The target was a tetratricopeptide repeat-containing protein.

Target sequence: MTVQLIAQKAKALARMGRRDEMLDTLERGRVVLDGMPYPDNIENHFMVDPSKYDFYAMDCYRQIGENRLARELSDEVIRASTDFHGNERWPMRIAEAQVTLGIVAAREGNLDEAVGYGRRALSGDRKSLPSLAMHSRDLSQVLTERYADEPETEAYLEQLQSIQSQ

Starting binder, an 84-residue minibinder: PTEEEFEKYFKIFSEAFREIMGITEKQFDKLMEKLKQLKKKFEEYVKFAIKEGLVGDDPEAVMEVFIDDTVFDHYDEYMEIANS

Predicted structure:
């Protein structure tokens, strides 16, 4: 079983709420990845380097409510997906990491920080609008559940709706 | 998995893929025709999901997981092919 399939299994288990199996699967994938040479063709659609694996783990930890680990991995994903000039090498990975940081901030009571991350995720070029809307849905849900009447929540939801209508 | 079971879930996969990418069935078919290796990998994902018992009560949600992070690093490339 390839590292990519292991990581995708872990993401599916997280979605299904099967926490212990997800954690075991993530650890198994990390062990396999550590035993592999660093891939020299990261442009291959199905290769998984350590930073791509961190991207999968980030989503798993967010999904099961592990906020500290989700934040740590989100920071690493952003760093690894940005070149030394500050340009985005992997814009969709950065956007999902920013949404994850927004969700974590919202869970921790930091509305301004949550909206700030959510808006950053929506900015820039080279992004799939359908995918961006799908990732932003989870942040919108947290904001609506916890901060429904706040002006910052309303402004974010309007911005997101404006992008989806393009 | 049986042929019937595979066809059922591959249809769900293909529908989820088209929705996430924002493409038509015709564009999806063109993408699969031009990228044989991609099609083969998507078939392997569907078979894997069935074998590992990951299709549960909401198979579309699981297929979305497999699609989202696997393909969107190459969104521009896939859209160019789908629109060609």
């Amino acid at each position: 079983m390839t590292v990519q399939l292991i990581a995708q299994k872990a993401k599916a288990l997280a979605r299904m709420g099967r926490r212990d199996e997800m954690l075991d699967t993530l650890e198994r994938g990390r062990v396999v990845l550590d035993g592999m040479p660093y891939p020299d063709n990261i442009e291959n659609h199905f290769m998984v380097d350590p930073s791509k694996y961190d991207f999968y783990a980030m989503d798993c930890y967010r999904q099961i409510g592990e906020n500290r680990l989700a934040r740590e991995l989100s920071d690493e994903v952003i760093r690894a997906s940005t070149d030394f000039h500050g340009n985005e090498r992997w814009p969709m990975r950065i956007a999902e990491a920013q949404v994850t940081l927004g969700i974590v901030a919202a869970r921790e009571g930091n509305l301004d920080e949550a909206v700030g991350y959510g808006r950053r995720a929506l900015s820039g070029d080279r992004k799939s609008l359908p995918s961006l809307a799908m990732h932003s849905r989870d942040l919108s849900q947290v904001l609506t559940e916890r901060y429904a009447d706040e002006p910052e929540t309303e402004a974010y939801l309007e911005q997101l709706q404006s992008i989806q209508s393009q | 998995p049986t042929e019937e079971e595979f066809e059922k879930y591959f249809k769900i996969f293909s529908e989820a893929f088209r929705e996430i990418m924002g493409i038509t069935e015709k564009q999806f078919d063109k993408l699969m025709e031009k990228l044989k290796q991609l099609k083969k990998k998507f078939e392997e994902y569907v078979k894997f999901a069935i074998k590992e018992g990951l299709v549960g009560d909401d198979p579309e949600a699981v297929m979305e997981v497999f699609i989202d992070d696997t393909v969107f690093d190459h969104y521009d490339e896939y859209m160019e092919i789908a629109n060609s």

Every structure and binding outcome here was computed, and none was measured.

Under Thr70Leu, the interface was predicted to be neither stronger nor weaker, and the starting binder remained the working design. Thr70, in the binder's fourth helix, had packed on target Phe46, whereas leucine found no steady partner. That contact seemed dispensable, or was offset by new packing elsewhere.

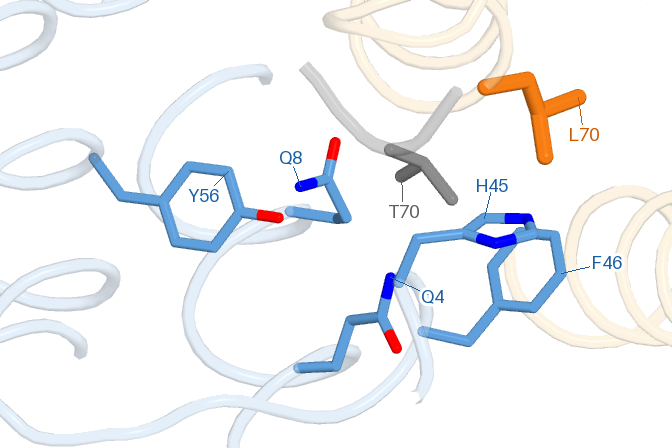
Thr70Leu near target His45, Phe46 and Tyr56, with the old side chain gray, the new one orange and target residues blue. Each close-up shows one of several predicted models, with close polar atoms joined by dashes; the discussion ignores those that don't recur across predictions.

The prediction for Glu77Pro was essentially unaltered binding, and the replacement was dropped. Glu77, in the fifth helix, had hydrogen-bonded to target His45. Proline has no polar side chain and lost that bond, which apparently contributed little.

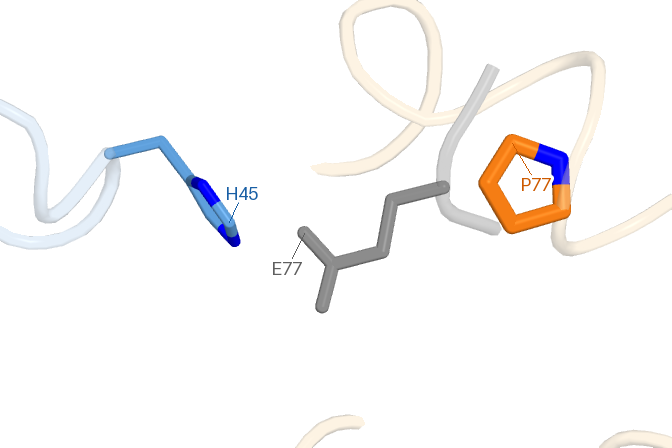
Glu77Pro with target His45.

With Phe66Ser in the binder, predicted affinity held, and phenylalanine stayed. Both side chains only grazed target Gln8 from the fourth helix, which probably explained why a large ring and a small hydroxyl served about equally well.

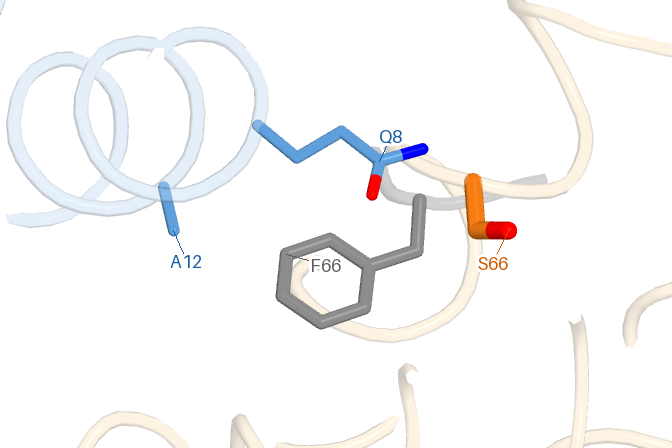
Phe66Ser with target Gln8 and Ala12.

Carrying Gly53Leu, the binder was predicted to bind worse than the working design, so the mutant was set aside. Gly53, in the loop after the third helix, had only brushed target Met16 and Arg18. Leucine packed on target Lys9 and Ala12, but the binder's neighboring Leu54 lost its packing on both and on target Leu13. The added bulk seemed to displace a better-placed side chain, and the loop may also have needed glycine's backbone freedom.

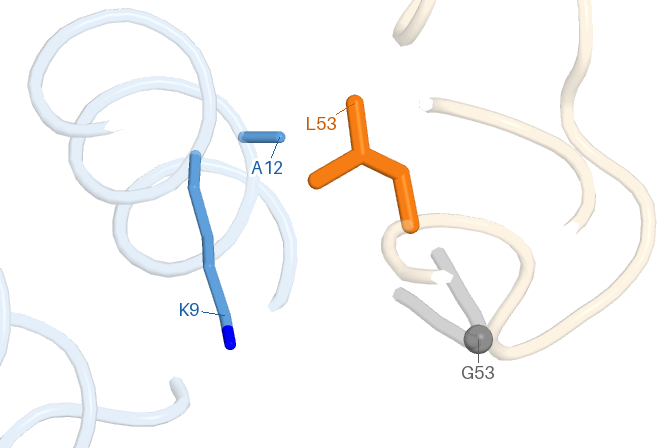
Gly53Leu with target Lys9 and Ala12, the old binder laid onto the new pose.

Given Glu64Asn, binding was expected to stay about the same, and the replacement was not kept. Glu64, in the fourth helix, had lightly touched target Arg15, Met134 and Arg137, while the shorter, neutral asparagine brushed only Met134. In this pose the charge seemed too loosely engaged to matter.

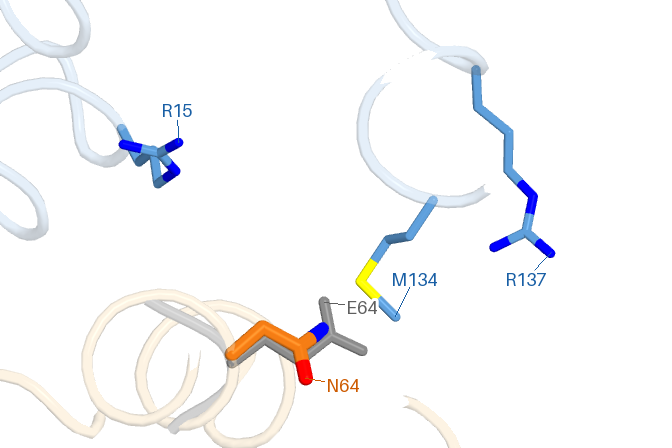
Glu64Asn with target Arg15, Met134 and Arg137.

In the Tyr75Val mutant, the modelled hold on the target was essentially unchanged, and tyrosine was retained. Tyr75, in the fifth helix, had packed on target Ser128. Valine did so too and added target Pro130, while binder Asp76 lost its salt bridge to target Arg126. An aromatic ring did not appear necessary here.

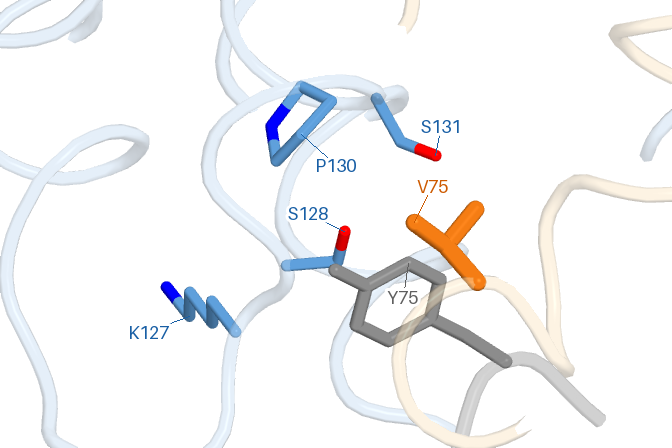
Tyr75Val with target Lys127, Ser128, Pro130 and Ser131.

Under Asp69Glu, the predicted interface became weaker, and the mutant was discarded. Asp69, in the fourth helix, had packed on target Tyr56. The longer glutamate kept that contact, added packing on target Gln4, and hydrogen-bonded to Gln4, Gln8 and Tyr56. However, binder Leu38 and Lys41 came off target Phe46, and binder Leu54 came off target Ala12. The extra reach may have cost more in overall fit than the new bonds repaid.

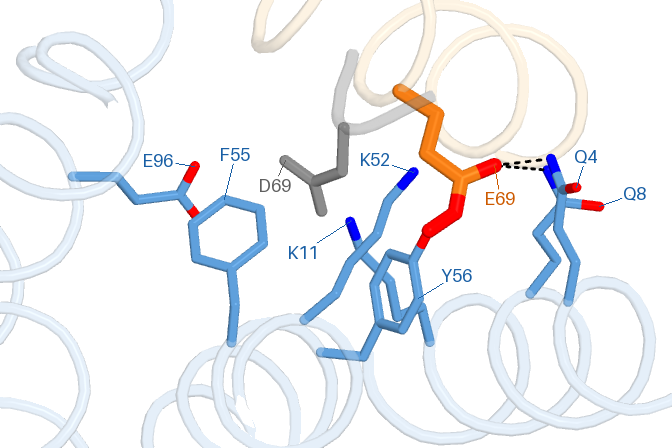
Asp69Glu with target Gln4, Gln8, Lys11 and Tyr56.

The prediction for Ile20Gln was improved binding, and this mutant became the working design. Ile20, in the first helix, had packed on target Met134. Glutamine preserved that packing, extended it to target Ser131, and formed a hydrogen bond with Ser131 and a backbone hydrogen bond with target Ser128. Its hydrocarbon stem and amide tip plausibly suited a patch where methionine lay beside serines. An unfavorable approach between binder Asp68 and target Glu96, both negative, also disappeared.

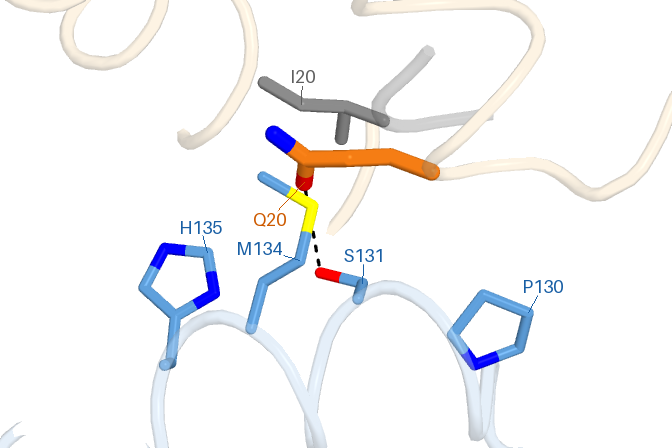
Ile20Gln with target Pro130, Ser131, Met134 and His135.

When Ala49Met was added, predicted affinity rose, and the working design now carried Ile20Gln + Ala49Met. Ala49, in the third helix, had made no steady target contact. The long, flexible methionine reached target Lys9, whose hydrocarbon stem offers a nonpolar surface. The pose also shifted: binder Glu52 packed on Lys9, binder Leu54 on target Met16, and binder Asp57 formed a salt bridge with target Arg18. Binder Gln20 gave up its serine contacts, so the gain probably reflected the new seating as well as methionine's own packing.

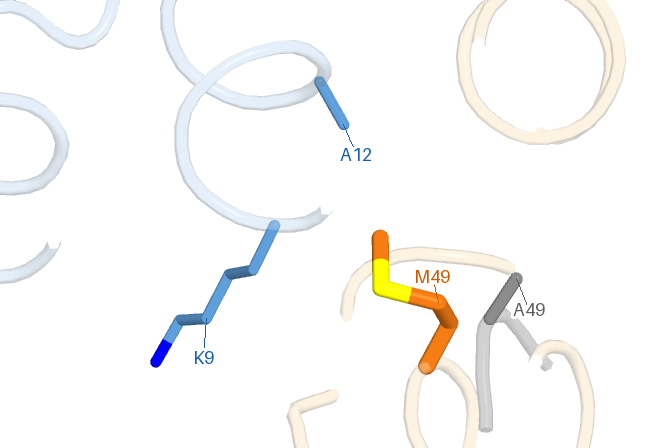
Ala49Met with target Lys9 and Ala12.

Carrying Asp68Gln, the binder was predicted to bind like the working design, which stayed as it was. Asp68, in the fourth helix, had formed a salt bridge with target Arg15. Glutamine instead hydrogen-bonded to Arg15 and target Lys11 in a shifted pose. A neutral polar group seemed an adequate partner for these basic residues.

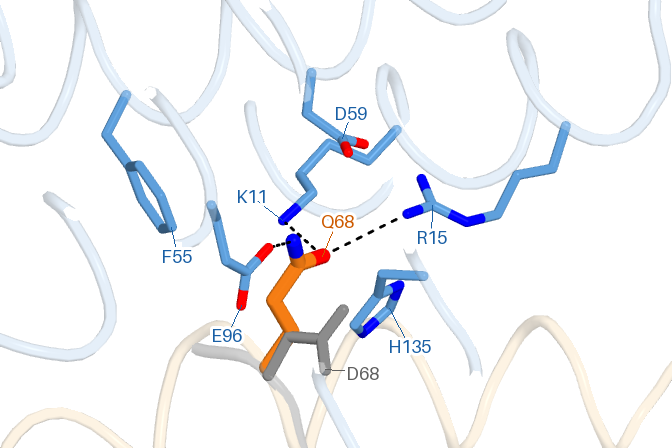
Asp68Gln with target Lys11, Arg15, Glu96 and His135, the old binder laid onto the new pose.

Given Thr70Leu, this time alongside Gln20 and Met49, the expected binding was again about the same, and threonine stayed. Neither side chain had a steady target contact in this background, consistent with position 70 contributing little.

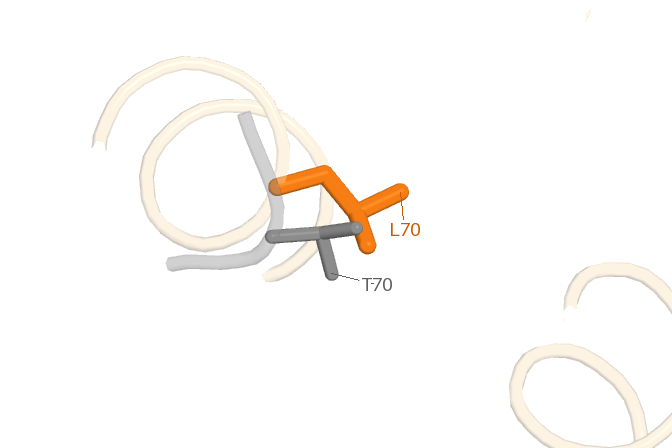
Thr70Leu, with no target residue close enough to draw.

In the Glu19Lys mutant, the predicted hold on the target hardly changed, and the replacement was left out. Although next to Gln20 in the first helix, neither glutamate nor lysine engaged the target, which likely made the charge reversal harmless.

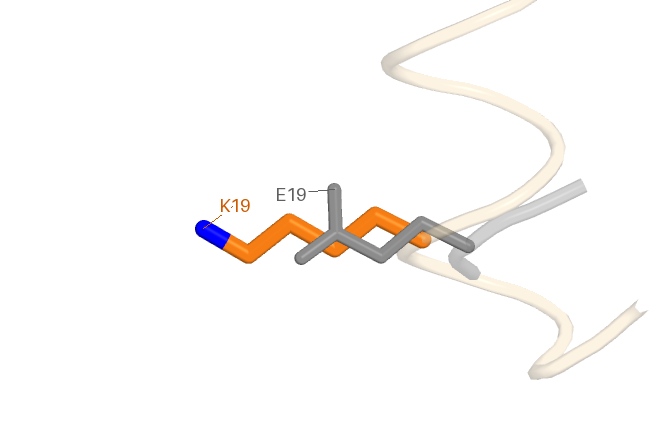
Glu19Lys, with no target residue near enough to show.

Under Leu35Ser, the modelled interface was neither stronger nor weaker, and leucine was kept. This loop position made no steady target contact with either side chain. Elsewhere, binder Asp69 exchanged target Gln4 and Tyr56 for a salt bridge with target Lys11, apparently at no net cost.

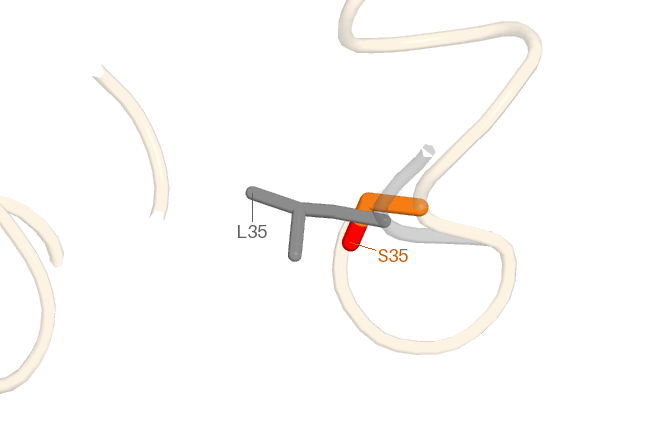
Leu35Ser, with no target residue in drawing range.

The computed result for Val71Ile was essentially unaltered binding, so valine remained. Both side chains, in the fourth helix, only skimmed target Ser131 and Met134. The extra carbon seemed insufficient to turn proximity into packing.

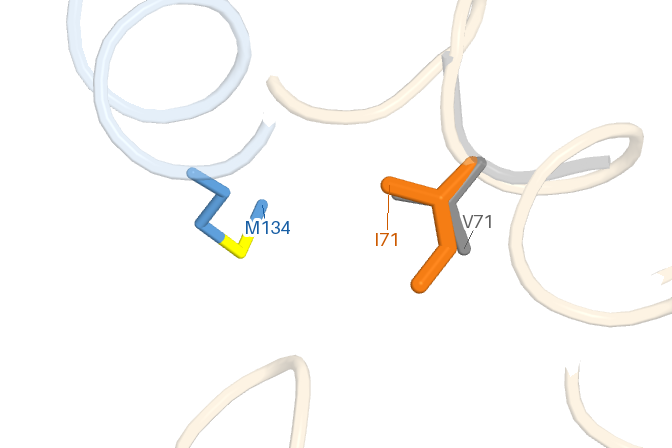
Val71Ile with target Met134.

With Leu54Lys in the binder, predicted affinity fell, and the replacement was rejected. From its loop, Leu54 had packed on target Lys9, Leu13 and Met16. Lysine retained only the Leu13 packing and, although it formed a salt bridge with target Glu21, brought its positive charge close to target Arg18. Lost nonpolar contact and repulsion probably outweighed the new pairing. As with Gly53Leu, disturbing Leu54's packing went with a poorer prediction.

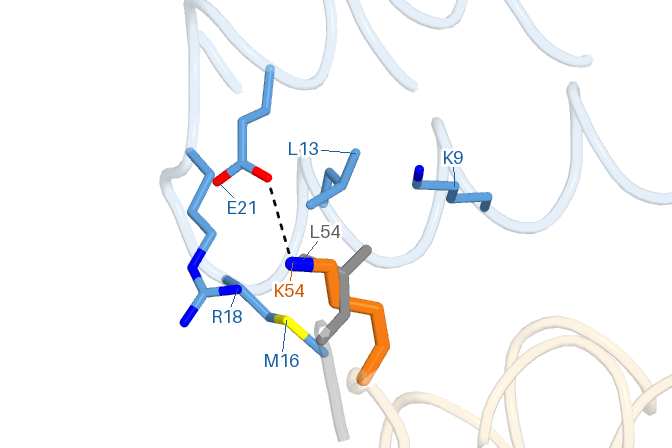
Leu54Lys with target Lys9, Leu13, Met16, Arg18 and Glu21.

Carrying Val71Pro, the binder was expected to bind about as well as the working design, and the mutant was not pursued. Proline lost valine's faint contact with target Ser131 and Met134. The pose shifted, taking binder Phe72 off target Phe55 and Glu96 while binder Gln20 gained backbone hydrogen bonds with target Ser128 and Ser131. These changes may have offset one another, even though proline often distorts a helix.

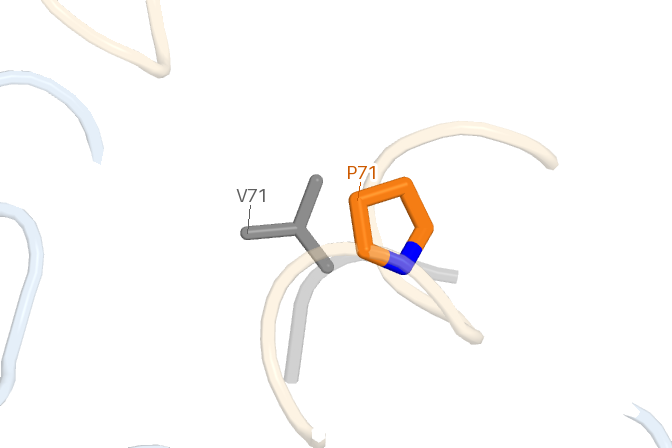
Val71Pro, the old binder laid onto the new pose, with no target residue close enough to draw.

Given Phe48Leu, binding was expected to diminish, and phenylalanine was retained. Phe48, in the third helix, had spanned target Met1, Leu5 and Lys9, but the smaller leucine reached only Met1 and Leu5. The pose shifted, and binder Asp57 and Asp58 lost their contacts with target Arg18 and Met16, respectively. The broad ring seemed to help seat the binder along this target helix.

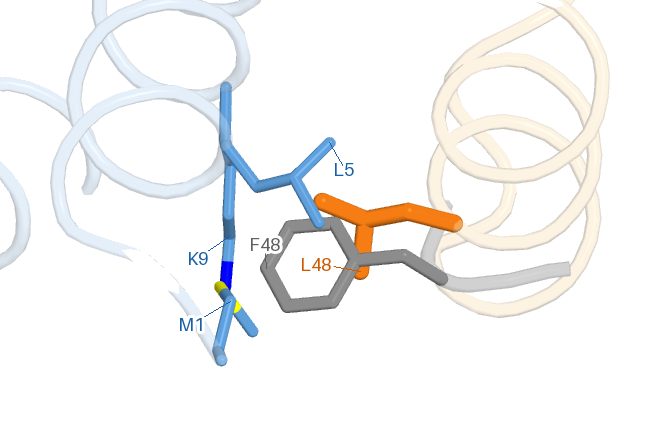
Phe48Leu with target Met1, Leu5 and Lys9.

In the Asp73Ser mutant, the predicted hold on the target was about unchanged, and the replacement was not adopted. Asp73, in the loop before the fifth helix, had only grazed target Met92. Serine hydrogen-bonded to target Arg93, but losses elsewhere, including the salt bridge from binder Asp57 to target Arg18, may have cancelled any benefit.

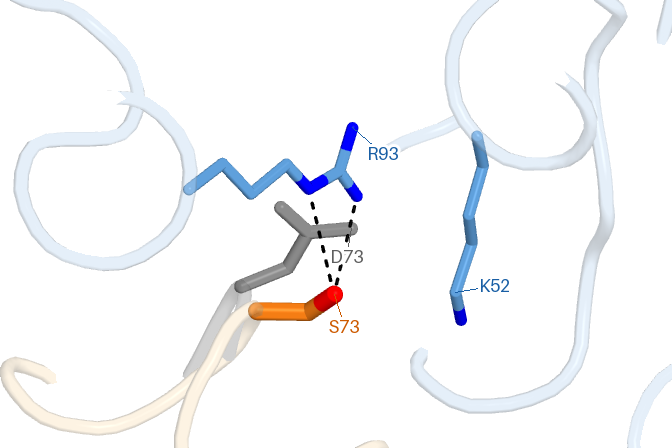
Asp73Ser with target Lys52 and Arg93, the old binder laid onto the new pose.

The best design was Ile20Gln + Ala49Met, predicted to bind far better than the starting binder, with a confidently modelled interface.

Final sequence: PTEEEFEKYFKIFSEAFREQMGITEKQFDKLMEKLKQLKKKFEEYVKFMIKEGLVGDDPEAVMEVFIDDTVFDHYDEYMEIANS

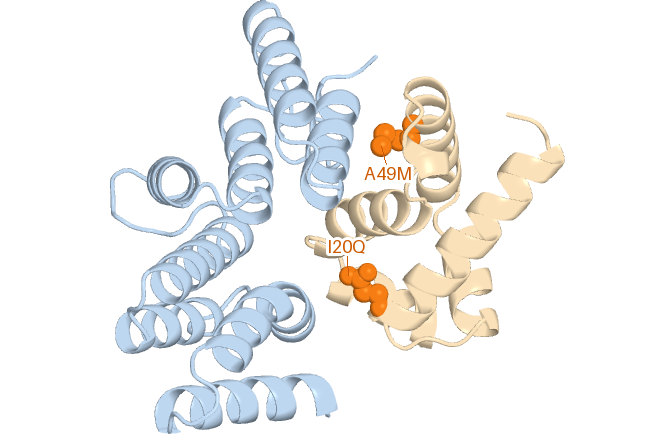
The final complex, with the target pale blue, the binder pale orange and the side chains of Gln20 and Met49 as orange spheres.

Overall, the predictions favored nonpolar coverage of the target's N-terminal helix, from Met1 to Met16 and especially around Lys9. On the binder, that meant a broad aromatic ring at position 48, a long nonpolar side chain at 49, and leucine at 54 with glycine before it. Glutamine was preferred over isoleucine at 20, beside target Met134, although its hydrogen bonds did not persist. The shorter aspartate was preferred at 69, where it finally hydrogen-bonded to target Gln4, Gln8 and Tyr56. Binder Tyr45, Val65 and Phe72 also packed broadly on the target but were never varied.

Either aspartate or glutamine served at 68, facing target Arg15, and the replacements tried at binder positions 19, 35, 64, 66, 70, 71, 73, 75 and 77 made little predicted difference. The predictions argued against bulk at 53, positive charge at 54, a smaller side chain at 48 and a longer acid at 69. New hydrogen bonds or salt bridges did not by themselves improve predicted binding when established packing was lost.